Designing a minibinder for the Pseudomonas DUF7079 domain-containing protein

This site on the Pseudomonas DUF7079 domain-containing protein mixes charged side chains, loop backbone and greasy groups, so a binder must cover nonpolar surface without stranding polar atoms. All structures and outcomes here are computed rather than measured, and real binding may differ.

Target: MSTVDADRLRVWQALSEFFLDTDVDLSFDGVVQRLAQSGYTPDQVQSILWNEVYPVLHSNLQSMAGEWAGWSDAFLEAHLVVRPYSPGMPARGRIGAEISRCWDEVLTRWARLKTS

Starting binder: MSERLRRIRDSLPERYREDFDRIYGFAEAAAARGGDQREILRKYRERKHRVLGSFPPEMERVVSFMIAEVQ

In silico complex, binder last:
Amino acid sequence: MSTVDADRLRVWQALSEFFLDTDVDLSFDGVVQRLAQSGYTPDQVQSILWNEVYPVLHSNLQSMAGEWAGWSDAFLEAHLVVRPYSPGMPARGRIGAEISRCWDEVLTRWARLKTS
Amino acid sequence: MSERLRRIRDSLPERYREDFDRIYGFAEAAAARGGDQREILRKYRERKHRVLGSFPPEMERVVSFMIAEVQ
Repeated sequence: MSTVDADRLRVWQALSEFFLDTDVDLSFDGVVQRLAQSGYTPDQVQSILWNEVYPVLHSNLQSMAGEWAGWSDAFLEAHLVVRPYSPGMPARGRIGAEISRCWDEVLTRWARLKTS
Repeated sequence: MSERLRRIRDSLPERYREDFDRIYGFAEAAAARGGDQREILRKYRERKHRVLGSFPPEMERVVSFMIAEVQ
């Protein structure tokens, strides 16, 4: 628990971009690159997004002006928890819908990288 | 920050002034990294509308004015 796999931490950092109070669409190409290099499959990353990242970070989007610069590795390690794979179920509501929009766009771009 | 924008900021209730300062600071910091302040704020507003819906009416006006005044 005090130490998390480096690839998992990279996935956490990449997915955390969706939760910043910024123009996150500018980050999607970078997110795709980091996820494609992580060694995790899209299904595994979807599980991590909805079961590990979303439960903690969604609250940043509940205020008018939340964190916009990012979270440190130490913060993510202290607050996120590794969980066994489970199919990622998108959360309901406006925040869930926005994270789904981000994830769908990233998935689309990631699929294009695999066919090029 | 323009003098007109500063007067608008100073006229806001305390709770909205904190939000104003965070939003303006975000745009300034992003612009320091080479971004277009106005476009960054437009995208911020668009995304916030998706996530939260509309802002309080006074903040809708203030954010729109901020977008017009930067750069």

Each variant makes replacements in the binder's parent sequence, meaning the best design so far.

Problem: Were the binder to carry Y44W, how would it be predicted to fare?

Solution: Likely better, and W44 is carried forward. In helix 3, tyrosine hydrogen-bonds to the target's M64 backbone, whereas tryptophan packs against target D21. The broader ring may outweigh the loss of that bond and of one between binder K48 and target L61.

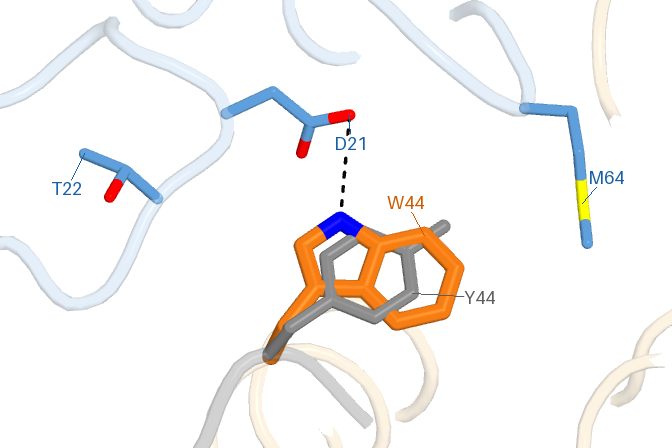
Y44W beside target D21, T22 and M64, with the old side chain gray, the new one orange and target residues blue. These views use one predicted model apiece and draw its polar contacts as dashes; a bond that most other predictions lack is treated as absent in the text.

Problem: Is the R47K+L52F+V63T variant expected to hold the target as well as its parent?

Solution: No, it is predicted to hold less well. In helix 3, lysine keeps arginine's hydrogen bond to the target's L20 backbone but loses the F18 bond and E98 salt bridge. Loop residue F52 extends its packing from target Q62 to S63 and M64, while T63 in helix 4 makes no steady contact. The lysine is a plausible cause, though not isolated.

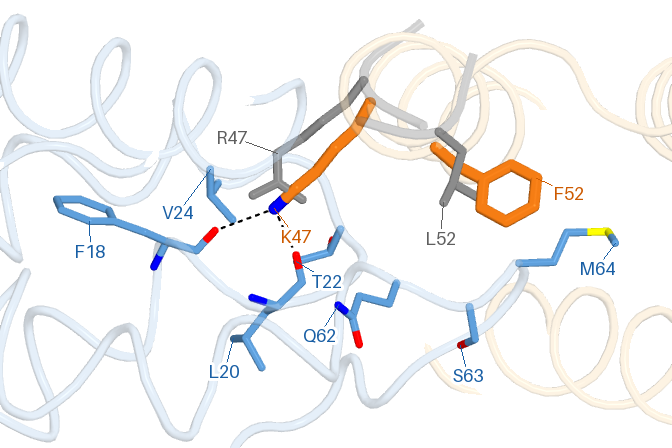
R47K+L52F with target F18, L20, Q62, S63 and M64.

Problem: Does K48Q improve or worsen predicted binding?

Solution: It worsens it in the model. This helix 3 lysine forms a salt bridge with target D21 and hydrogen-bonds to the S63 backbone. Neutral glutamine trades both for a bond to the target's M64 backbone, apparently a poor substitute for charge pairing.

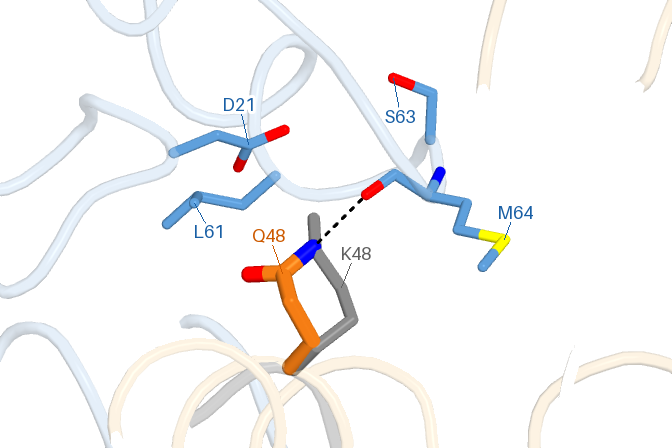
K48Q with target D21, S63 and M64.

Problem: Should R50W+L52I+F55M go into an affinity-maturation round?

Solution: No; it is predicted to undermine binding. In helix 3, W50 packs against and hydrogen-bonds to target E98 but cannot reproduce arginine's salt bridge. Loop residues I52 and M55 retain contact with target Q62 and M64 respectively. The lost charge may matter, although the replacements act together.

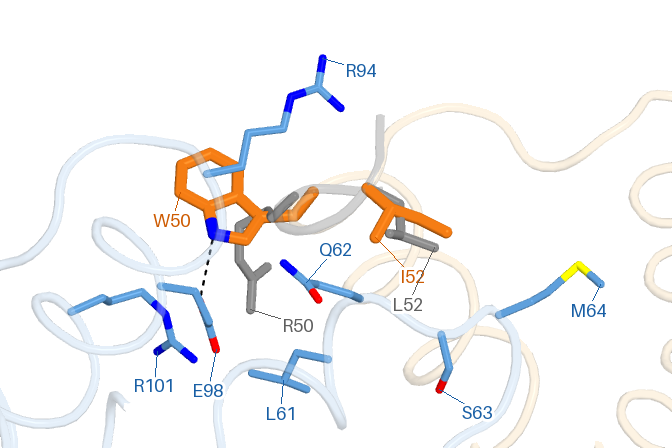
R50W+L52I with target Q62, R94, E98 and R101.

Problem: Does F26L raise, lower or preserve computed affinity?

Solution: It raises the computed affinity greatly, and L26 joins the parent sequence. Both side chains pack from helix 2 against target T22 and W68. The smaller leucine may let the binder settle better, since backbone hydrogen bonds appear from binder R22 to target W68 and from binder H49 to target R94, and binder I40 reaches target D23.

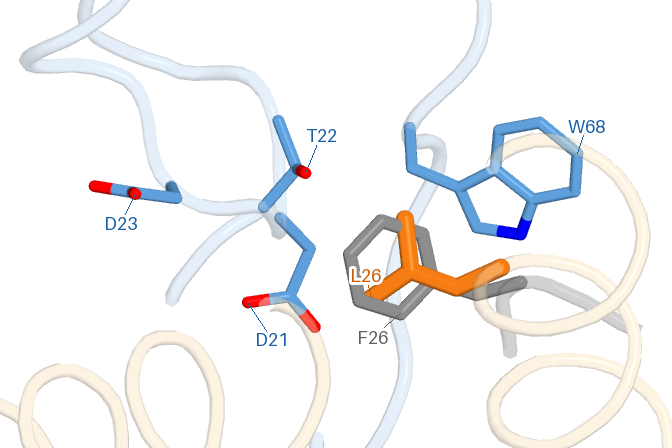
F26L with target T22, D23 and W68.

Problem: Would the K43Q variant be predicted to bind more weakly or more strongly?

Solution: More weakly, most likely. Either residue rests against target D23 from helix 3, but binder I40 loses its contact there. Lysine's positive charge may suit this acidic neighbor even without a salt bridge.

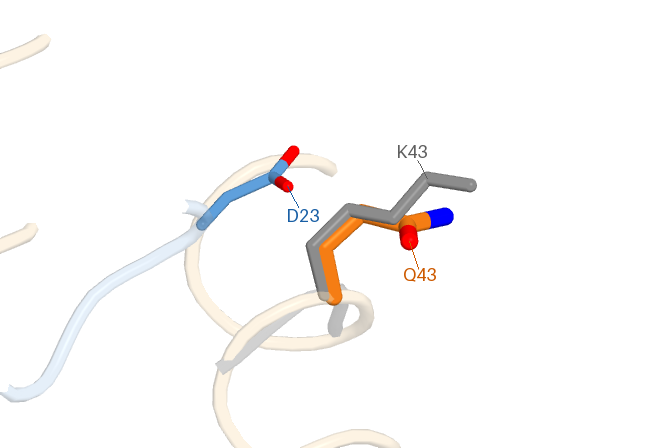
K43Q beside target D23.

Problem: How would a binder carrying R50Y be expected to compare with its parent?

Solution: Likely worse. Tyrosine packs on target A97 and E98, and its backbone bonds to R94, but the E98 salt bridge disappears. As with the tryptophan variant, aromatic packing seems not to repay that loss, even though it removes a positive charge near target R101.

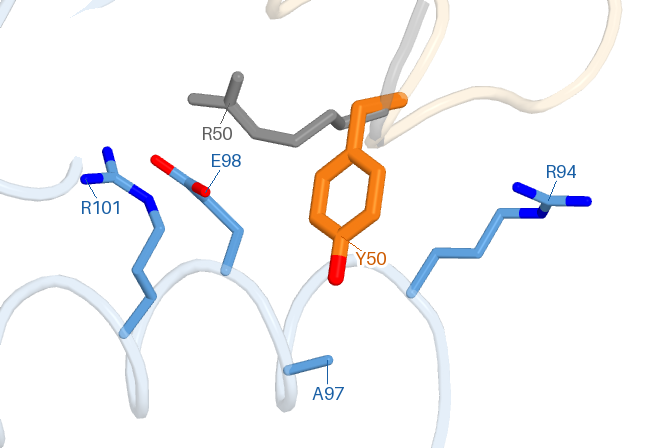
R50Y with target R94, A97, E98 and R101.

Problem: In the model, does the R47F variant hold on as well as before?

Solution: No, its predicted hold is far weaker. Phenylalanine packs against target L61 and E98 but offers neither arginine's hydrogen bonds to the F18 and L20 backbone nor its E98 salt bridge. Binder I40 and K43 also lose touch with target D23.

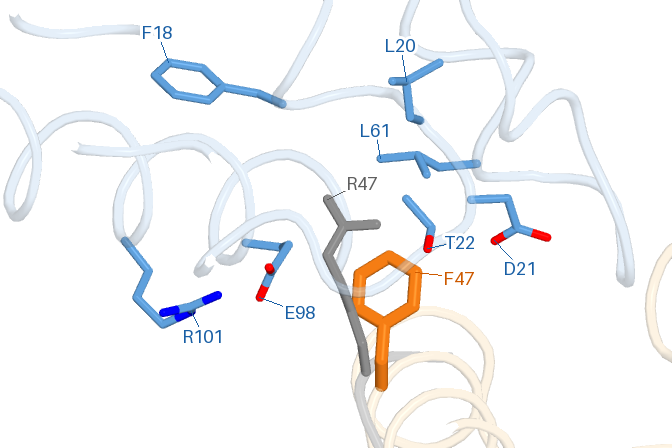
R47F with target F18, L20, L61 and E98.

Problem: Is D19N+L26I+I40L predicted to improve or worsen binding?

Solution: The prediction worsens. In helix 2, N19 keeps the contacts with target M64 and A65, while I26 keeps W68 but loses T22. L40 in helix 3 still meets target D23. Isoleucine's branching near the backbone may fit poorly, but its share is unresolved.

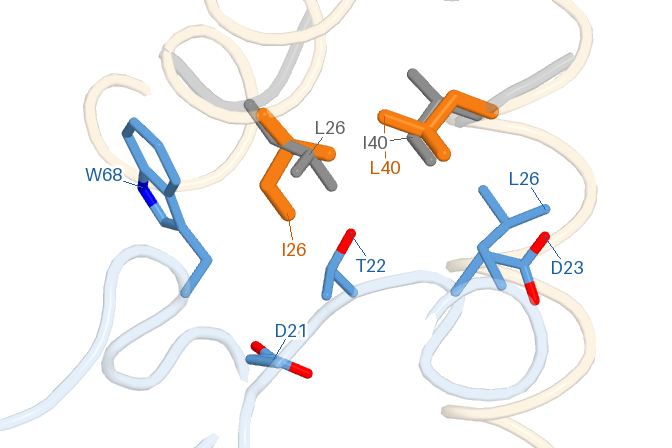
L26I+I40L with target T22, D23 and W68.

Problem: Does I40H merit a place in affinity maturation?

Solution: No; modelled binding declines. Histidine exchanges isoleucine's packing on target D23 for a hydrogen bond to T22, and the backbone bond from binder H49 to target R94 is lost. Nonpolar packing may serve better here.

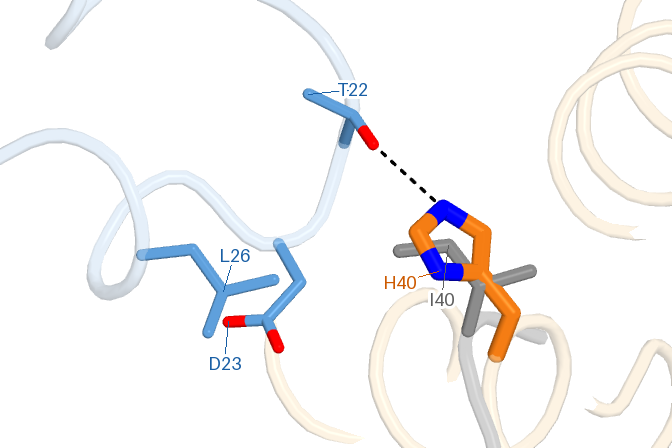
I40H with target T22 and D23.

Problem: Is R47N expected to raise, lower or preserve binding?

Solution: It lowers predicted binding sharply. The complex cannot be placed reliably, so the new contacts are unknown. Short, neutral asparagine presumably cannot link the target's F18 and L20 backbone to E98 as arginine does.

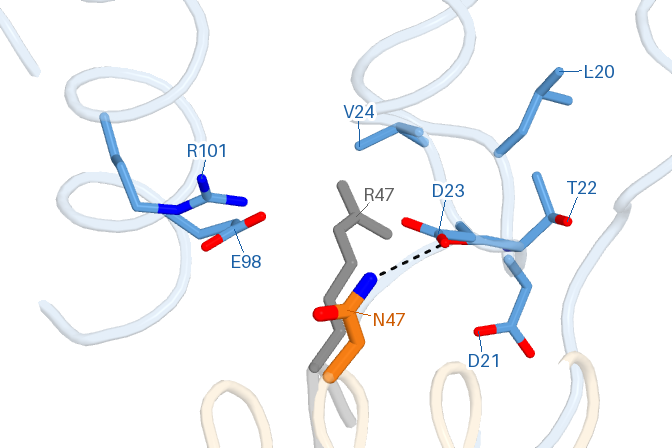
R47N with target L20, V24 and E98.

Problem: Would R22W+K43S+F55Y make modelled binding weaker or stronger?

Solution: Much weaker, most likely. In the parent sequence, R22 in helix 2 engages target A65 and W68, K43 meets target D23, and F55 covers target M64. The variant yields no trustworthy arrangement, leaving the responsible replacement unknown.

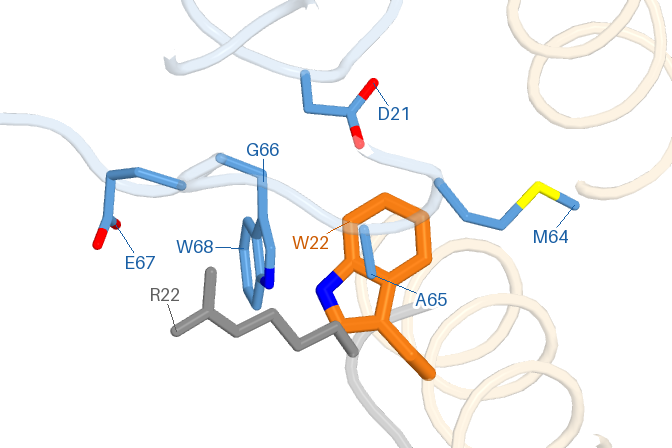
R22W with target A65, G66 and W68.

Problem: Were the parent sequence, now containing L26, to carry K48Q, how would it be predicted to fare?

Solution: Likely far worse. Glutamine bonds to the target's S63 and M64 backbone, but the D21 salt bridge goes, as does binder W44's hydrogen bond to D21. Both backgrounds suggest that this aspartate needs a positive partner.

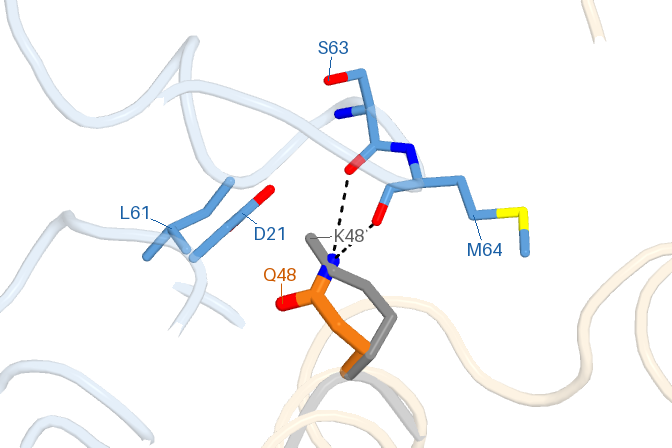
K48Q with target D21, L61, S63 and M64.

Problem: Is the R22K variant predicted to keep its grip?

Solution: Yes, about as well in the model, though the parent sequence keeps R22. Lysine loses the hydrogen bond to the target's A65 backbone but preserves packing on A65 and its own backbone bond to W68. Arginine's extra bond appears dispensable.

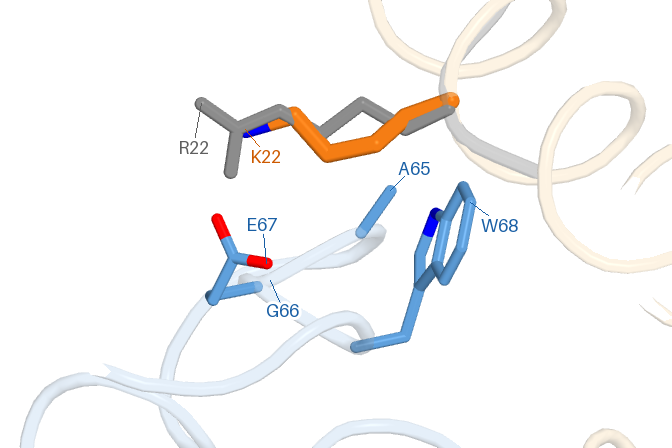
R22K with target A65 and W68.

Problem: Does the model see K48F improving or worsening binding?

Solution: It worsens predicted binding severely, and no dependable binding geometry emerges. Phenylalanine can neither pair with target D21 nor donate a side-chain hydrogen bond to the S63 backbone, which plausibly explains the decline.

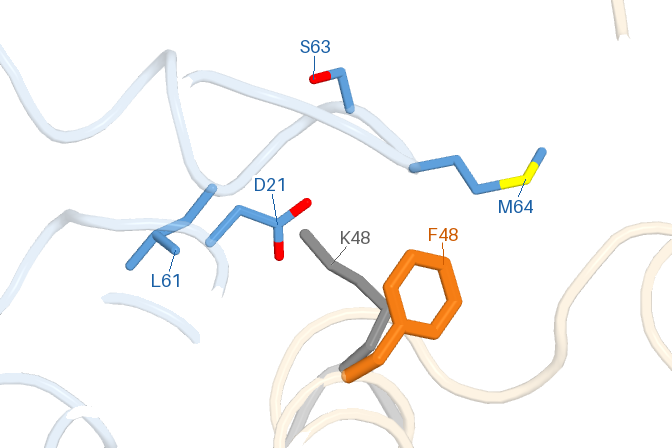
K48F with target D21, S63 and M64.

Problem: Should I8V+A30E+G53S advance to affinity maturation?

Solution: Yes; it is predicted to boost binding, and all three enter the parent sequence. Positions 8 in helix 1 and 30 in helix 2 make no steady target contact before or after, and loop position 53 only grazes target R94. Elsewhere, binder R22 gains packing on target W68, and binder W44 and L52 on target M64, while binder H49 loses its bond to R94. The effect may be indirect, and no single replacement can be credited.

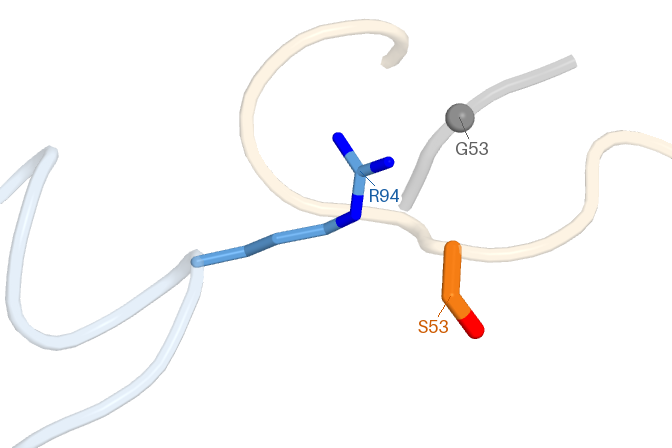
G53S near target R94.

Problem: Does R47M raise, lower or preserve expected affinity?

Solution: Expected affinity falls steeply. Methionine packs against target D21 and L61 but forfeits the backbone hydrogen bonds and E98 salt bridge. A long, flexible side chain is apparently insufficient without arginine's charged tip.

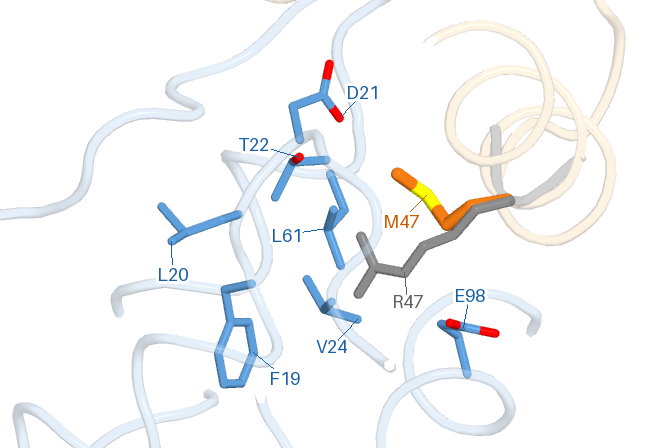
R47M with target L20, D21, L61 and E98.

Problem: Would the A29P+K43M+V51Q variant be predicted to bind more weakly or more strongly?

Solution: Far more weakly, most likely. The original residues pack against target W68, D23 and E98 respectively, but the variant's placement is too uncertain to read. Proline could distort helix 2, and the helix 3 replacements remove a charge and a nonpolar contact; these effects cannot be separated.

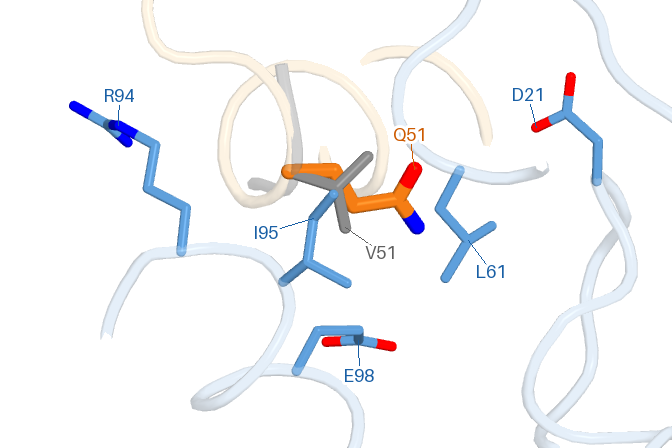
V51Q with target R94, I95 and E98.

The best design overall carries I8V+F26L+A30E+Y44W+G53S. It is predicted to bind far better than the starting binder, with a confidently modelled interface.

Final binder: MSERLRRVRDSLPERYREDFDRIYGLAEAEAARGGDQREILRKWRERKHRVLSSFPPEMERVVSFMIAEVQ

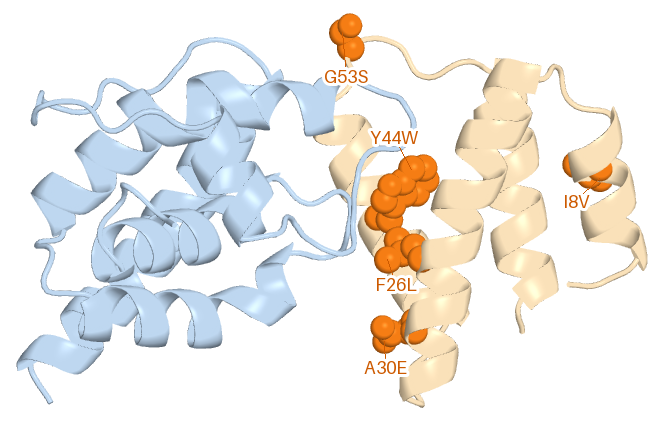
The whole final complex, with the target pale blue, the binder pale orange and side chains that differ from the start as orange spheres.

For this target, the predictions favor positive side chains on binder helix 3: arginine at 47 to link the target's F18 and L20 backbone with E98, lysine at 48 for target D21, arginine at 50 for target E98, and lysine at 43 beside target D23. They also favor tryptophan at 44 against target D21 and M64, leucine at 26 against target T22 and W68, and isoleucine at 40 against target D23. Position 22 accepts arginine or lysine. Binder L52, F55, P56 and M59 give target M64 a nonpolar cover, although none is tested alone.

The predictions argue most strongly against neutral side chains at 47 and 48, whether polar or greasy. They also disfavor aromatic rings at 26 and 50, histidine at 40 and glutamine at 43.